# Mutating a minibinder against a Methanothrix oxidoreductase

The target is a nitroreductase family deazaflavin-dependent oxidoreductase from Methanothrix.

Target sequence: MPAFQRNLGKYISNPIIGNIMVIKTRGRKTGKTRFTPVYHALIGESIYCYQGKHLKGQWYLNVLANPDVEVLLPSGTLKGIAEEVSDPKEAAYAIRQILKSSGVWAFLYGFNPFTIEDAVLEKKVQKMPVIRIKRAIK

Starting binder: DDDDEEKEVLKELKKMMKEQAKEAKKVLKKIAKALRNGDDSGDLPFTFFGDDDDDGDFVFSRDELKYMLRILKEFLRAYERLLRELD

The predicted pose of the binder on its target:
């Protein structure tokens, strides 16, 4: 794992690409391990990510079915507990922070994450599910 | 088994990067077209997304679109270089 993360670190944490992590989940139907690259932001003690329009995948459904996840970061692997963010203000804030570090995705959604008003942002992203991951205790 | 997991992660990363480059190229073309077709008023109505309709009331200044075009071009150059390194 450490050698793997060193080899991929330049690709999954790069200012041009943005802050990518890899979520390791289990398929809810197959039980197989799945790896999905997603954009993320660290906010306080929690890692946030979202299901984007162009990152369609079963990873989101797998996380809801089994919230015990592992996250592969350039800094190391983290075991976490995932939870859907139901508060629209929390979700929009998280998406803003993720997009500030991911530049290009804001342009794909047609807004500037540094200047858009909160209420407008909430409306623009209300169909984008957001996941909060907290470090699993021990 | 670490080799198998690394290969799967690389496969998924390449897939994501190829999809993002494709989408960025589409958005770049739309921005370039908007800049060519818009007048010099400074505000241009613009919708980036085709299949999933968002509210269509997003308006960008001409300066914002020029900035977005520059950033997307820089993104695509660096992104395609990194994608070739993964091959």
């Amino acid at each position: 794992m450490p050698a793997f993360q060193r080899n991929l670190g330049k690709y999954i944490s790069n200012p041009i690409i943005g802050n990518i992590m890899v979520i390791k989940t289990r398929g809810r139907k197959t039980g197989k391990t799945r790896f999905t690259p997603v954009y993320h932001a660290l906010i306080g003690e929690s890692i946030y990510c979202y299901q984007g329009k162009h990152l369609k995948g079963q990873w989101y459904l797998n996380v809801l079915a089994n919230p015990d996840v592992e996250v592969l970061l350039p800094s190391g692997t983290l075991k976490g507990i995932a939870e859907e963010v139901s508060d629209p203000k929390e979700a929009a804030y998280a998406i803003r922070q993720i997009l500030k570090s991911s530049g290009v995705w804001a342009f794909l959604y047609g807004f500037n994450p540094f200047t858009i008003e909160d209420a407008v942002l909430e409306k623009k992203v209300q169909k984008m599910p957001v996941i909060r991951i907290k470090r699993a205790i021990k | 088994d670490d080799d198998d997991e690394e290969k799967e992660v690389l496969k998924e990363l390449k897939k994501m990067m190829k999809e993002q480059a494709k989408e960025a190229k589409k958005v770049l073309k739309k921005i370039a077209k908007a800049l060519r077709n818009g007048d010099d008023s400074g505000d241009l109505p613009f919708t980036f997304f085709g299949d999933d309709d968002d509210d269509g009331d997003f308006v960008f200044s001409r300066d914002e679109l020029k900035y977005m075009l520059r950033i997307l071009k820089e993104f695509l150059r660096a992104y395609e270089r990194l994608l070739r390194e993964l091959d």

Every structure and effect on binding described here is a computer prediction, not a measurement.

## The first helix and the loop

What happens when the binder takes E6→R and E19→S? In its first helix, E6 lies against target F4, while E19 has no steady partner. The candidate ranks about the same, so the starting design remains the parent. R6 still meets F4, which suggests that this contact is indifferent to charge.

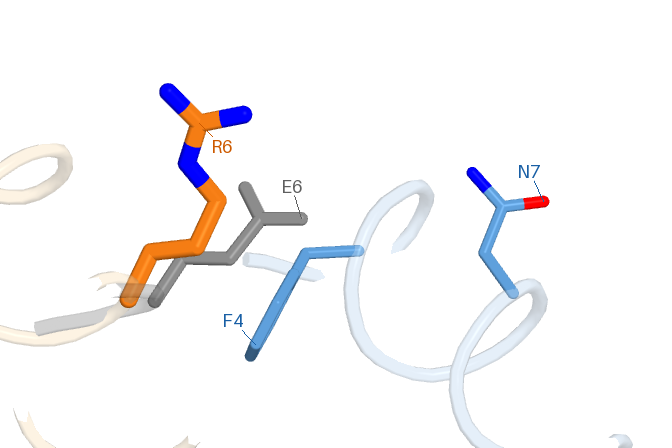
E6→R beside target F4 and N7, with the old side chain gray, the new one orange and target residues blue. Throughout, dashed lines are the polar contacts of just the one model drawn; the description keeps to bonds found in a majority of the models.

How does the binder fare with E12→R, L13→N and D52→R? E12 touches target P37, L13 touches target I12 and P37, and loop residue D52 grazes target K53. This candidate ranks far worse and cannot be placed reliably on the target. Putting polar asparagine on a hydrophobic surface is a plausible cause, though either charge reversal could contribute.

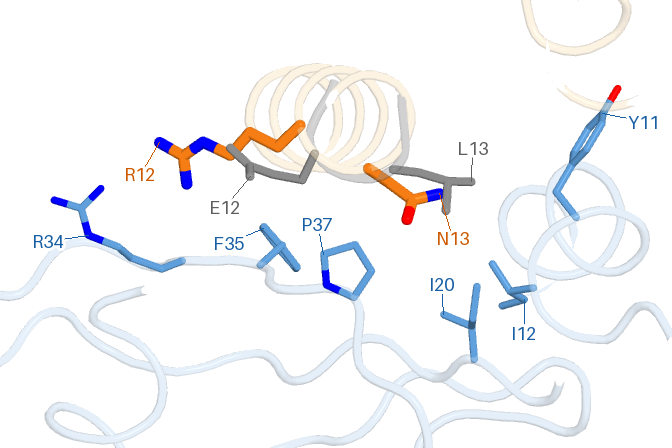
L13→N and E12→R laid onto the parent's pose, near target Y11, I12, I20 and P37.

What about E6→Q with E19→D? Of these glutamates, only E6 has a steady contact, with target F4. The ranking is essentially unchanged and the parent stays. Q6 keeps that contact and D19 finds none, so both positions seem tolerant of polar substitutions.

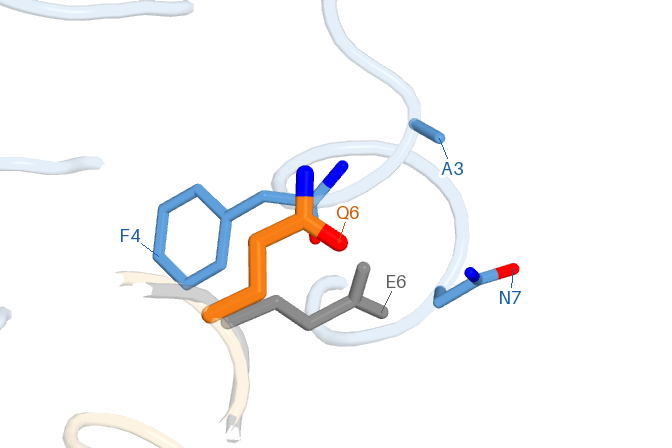
E6→Q beside target A3, F4 and N7.

What do E5→A and F58→M do? E5 forms a salt bridge with target K24 and touches F35, while loop residue F58 rests on target G110, F111 and K124. The modelled interface holds level, and neither mutation is kept. A5 retains target F35 and M58 retains K124, so the salt bridge appears dispensable here.

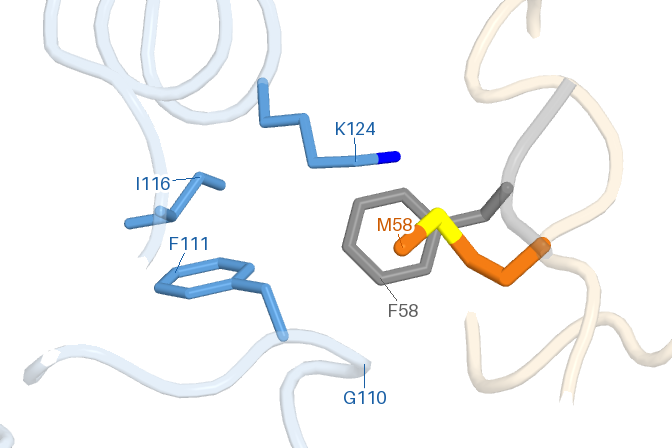
F58→M near target G110, F111, I116 and K124.

## Both helices and the loop between them

How does the binder respond to E6→R, D53→F and A78→I? E6 touches target F4, loop residue D53 has no steady partner, and A78 in the second helix meets target I16. The modelled interface improves, and this candidate becomes the parent. R6 stays on target F4, F53 reaches target H54 and Y109, and I78 covers target I16 and I17. Added hydrophobic contact is the likely reason, although no mutation is tested alone.

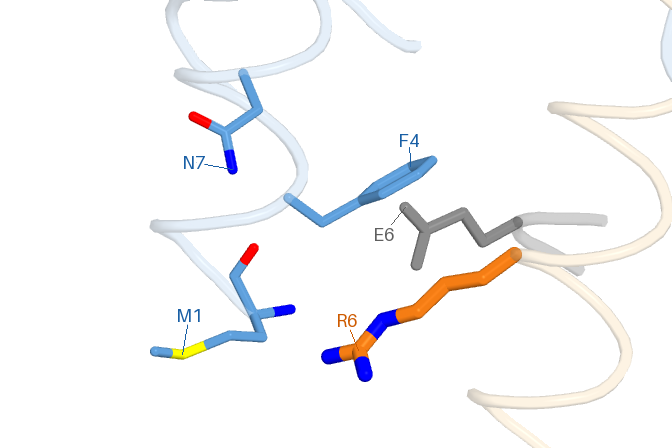
E6→R beside target M1, F4 and N7.

What follows from E8→Y and M68→F? E8 sits against target F35, and M68 against target F107. The candidate is predicted to bind more weakly and is dropped. Y8 keeps target F35 and adds R34, while F68 stays on F107, so the contacts do not explain the decline.

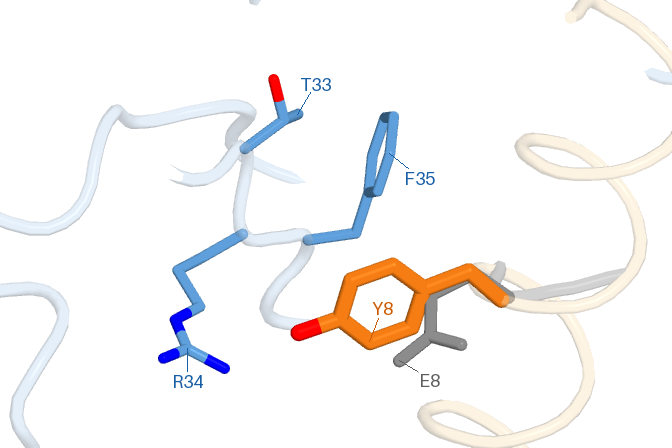
E8→Y beside target T33, R34 and F35.

Where do F49→E and L86→Y leave the binder? Loop residue F49 touches target L108, and L86 touches target Y11. The candidate ranks level with the parent, which stays. E49 only brushes target H54, while Y86 keeps Y11 and hydrogen bonds to target N7. A loss in the loop may offset a gain on the helix, or neither may matter much.

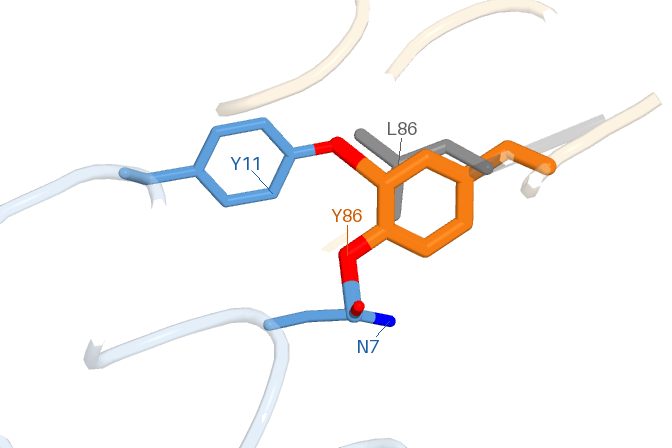
L86→Y beside target N7 and Y11.

What is the effect of E5→Q, V9→Y and F53→H? E5 pairs with target K24 and touches F35, V9 sits among target F4, V22 and F35, and F53 meets target H54 and Y109. The result ranks far worse, with no dependable pose. Since alanine at position 5 is tolerated, a likelier culprit is tyrosine crowding the space that valine fills, though the other mutations cannot be cleared.

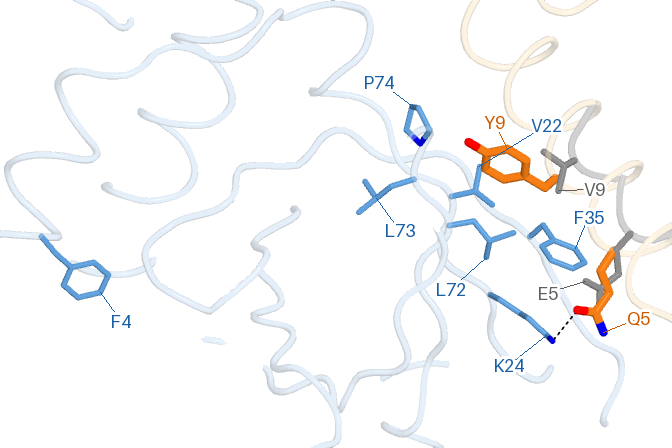
V9→Y and E5→Q near target F4, V22, K24 and F35.

How do E8→T, A24→P and F49→V play out? The old residues touch target F35, W105 and L108, respectively. The modelled interface deteriorates sharply. T8 keeps target F35, P24 meets target L108, and V49 has no lasting contact. Proline lacks the backbone hydrogen that a helix uses for bonding, so it may distort the first helix. Losing F49 seems less to blame, as glutamate there is tolerated.

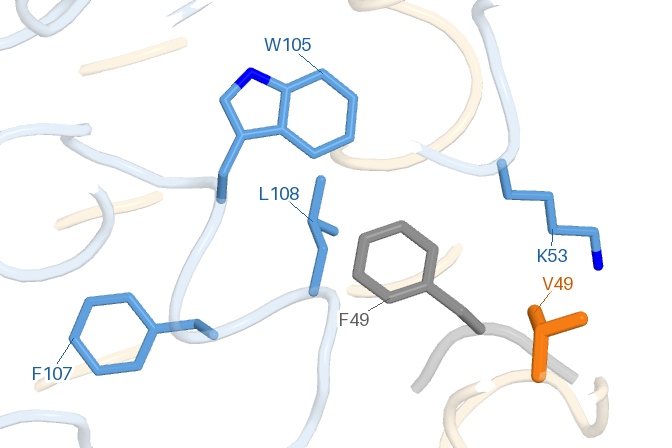
F49→V near target K53, W105, F107 and L108.

## The loop and its neighbours

What comes of F49→Y and F53→M? F49 rests on target L108, and F53 on target H54 and Y109. Predicted binding hardly moves, and the parent is retained. Y49 touches target K53 and L108, while M53 has no steady partner. The ring at position 53 may therefore be dispensable, unless Y49 makes up for it.

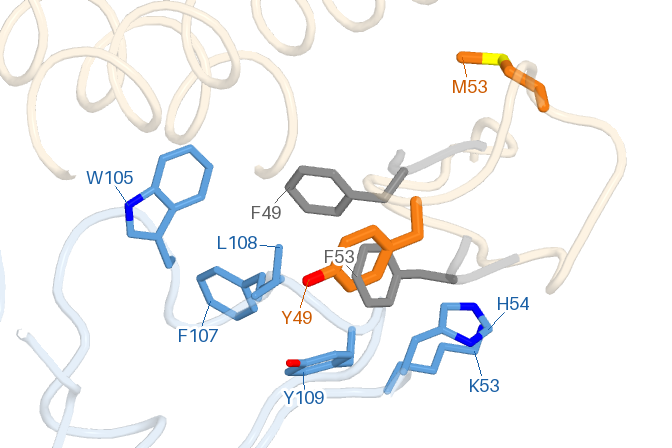
F49→Y and F53→M near target K53, H54, L108 and Y109.

What if F58→G, F60→Y and I71→L come together? F58 touches target G110, F111 and N112, F60 touches target F107, G110 and F111, and I71 meets target V104. The candidate ranks about the same and is not kept. G58 loses contact, Y60 only grazes target F107, and L71 skims target I16 and V104. So little effect suggests that these contacts bear little of the load.

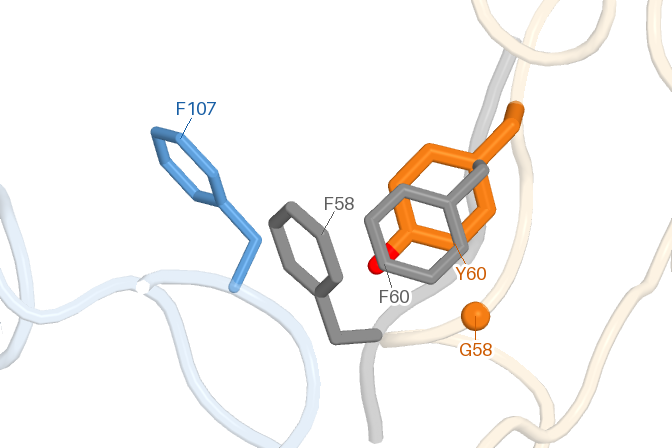
F60→Y and F58→G near target F107, with the parent laid onto the new pose.

## Along the helices and through the loop

How does the binder take L10→F and M68→I? L10 in the first helix touches target F4, and M68 in the second touches target F107. This candidate is predicted to bind more tightly and becomes the parent. F10 spreads across target F4, N7, L8 and Y11, while I68 stays on F107. The ring's broader cover of the target helix is the likely gain, but its share cannot be separated from that of I68.

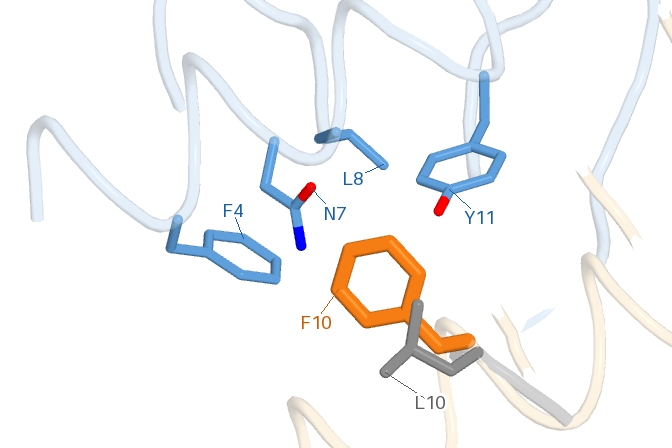
L10→F beside target F4, N7, L8 and Y11.

What do D52→E and F58→Y bring? D52 forms a salt bridge with target K53, and F58 lies on target G110. The modelled interface is about as good as before, so the parent stands. E52 only brushes target K53, while Y58 reaches target G110, F111 and N112. These shifts may cancel, or this stretch of loop may simply be forgiving.

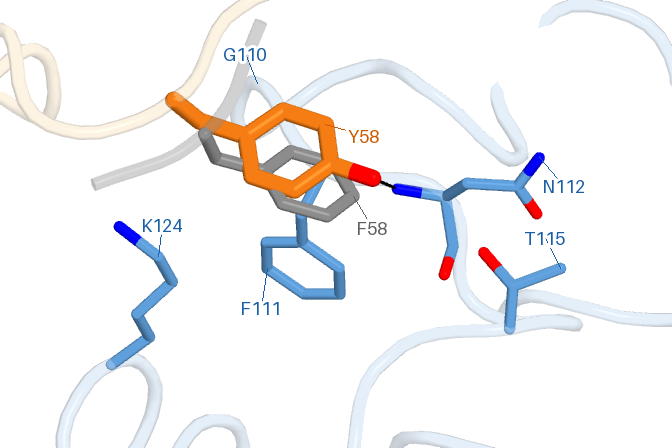
F58→Y near target G110, F111 and N112.

What happens with D2→E and E12→M? D2 has no steady partner, and E12 lies against target F35 and P37. The ranking stays level, and neither mutation is carried forward. E2 remains free and M12 adds target V22, but binder V9 loses V22 and binder L13 loses P37. Methionine seems to redistribute the packing more than add to it.

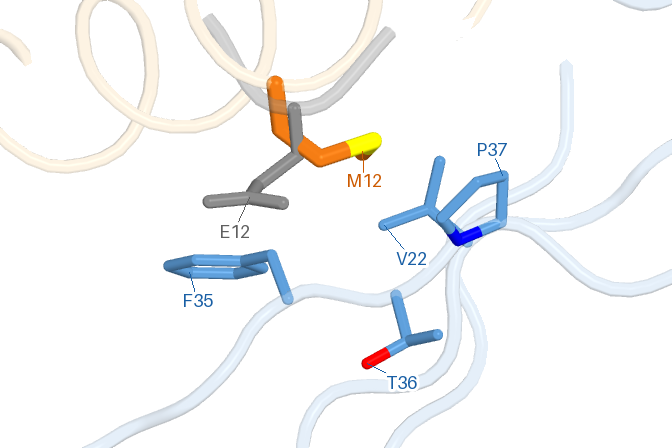
E12→M beside target V22, F35, T36 and P37.

How do Q20→L, A24→L and F53→N fare? Q20 hydrogen bonds to target Y39, both Q20 and A24 touch target W105, and F53 meets target Y109. Predicted binding is far weaker. Both leucines touch W105, but the hydrogen bond is gone, N53 has no steady partner and the pose shifts, with binder F60 losing its contacts. The missing bond or extra bulk beside W105 may be responsible, though the loop mutation could contribute.

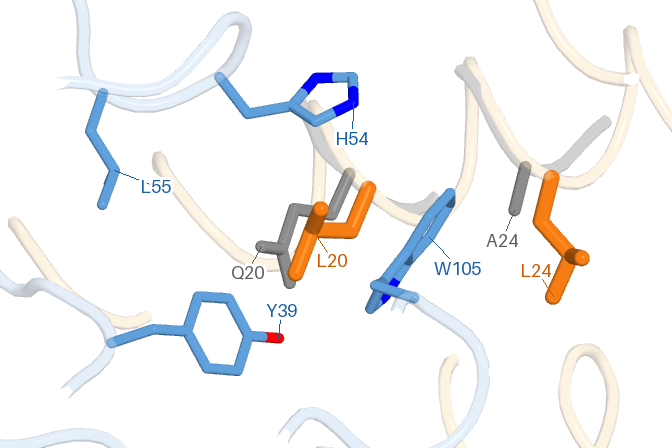
Q20→L and A24→L near target Y39, H54, L55 and W105.

What results from F60→Y and L82→F? F60 rests on target F107, G110 and F111, and L82 on target Y11. The candidate ranks better and becomes the parent. Y60 hydrogen bonds to the backbone of target F107, F82 stays on target Y11, and binder E85 gains a hydrogen bond to Y11. The new bonds and the pairing of aromatic rings may all help. F60→Y also appears in an earlier candidate that ranks level, so any benefit from it probably depends on its surroundings.

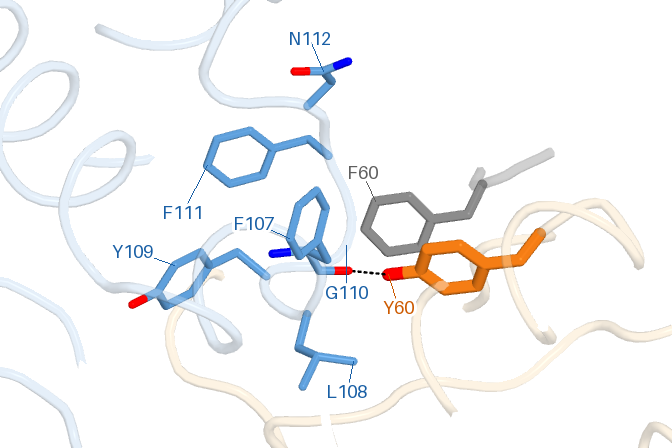
F60→Y near target F107, G110, F111 and N112.

## The whole interface

The best design carries E6→R, L10→F, D53→F, F60→Y, M68→I, A78→I and L82→F. It ranks far better than the start, and its interface is predicted with confidence.

Its sequence is: DDDDERKEVFKELKKMMKEQAKEAKKVLKKIAKALRNGDDSGDLPFTFFGDDFDDGDFVYSRDELKYILRILKEFLRIYERFLRELD

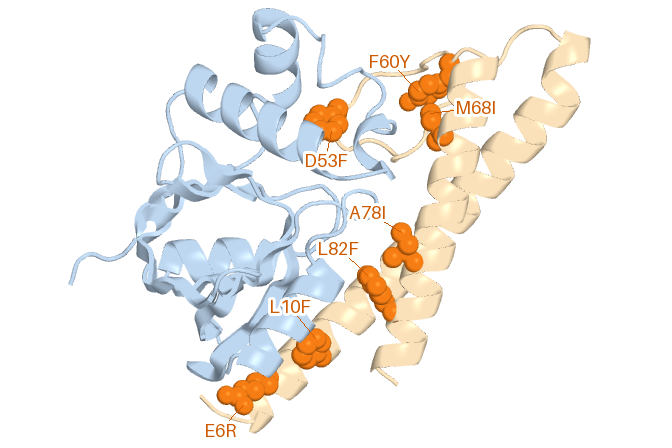
The final complex, with the target pale blue, the binder pale orange and side chains that differ from the start as orange spheres.

What does this target want from a binder? The predictions favor two largely hydrophobic helix faces supported by a few polar bonds. On the first helix, they favor a compact V9 against target V22 and F35, an aromatic F10 across target F4, L8 and Y11, and an aliphatic L13 on target I12 and P37. Further along, Q20 supplies a hydrogen bond to target Y39, and position 24 stays small.

On the second helix, the favored design sets branched I68 on target F107 and L108, I78 on target I16 and I17, and aromatic F82 on target Y11. Binder F75 spans target I16, I17, V104 and W105, though it is never varied. In the loop, F53 lies in a hydrophobic patch around target Y109, and Y60 bonds to the target backbone. Binder positions 6, 19 and 58 appear tolerant of change.

The predictions disfavor candidates with a bulky ring at binder position 9, a polar residue at 13, proline in the first helix, or leucines at 20 and 24. Each of these comes with other mutations, so the blame remains an inference.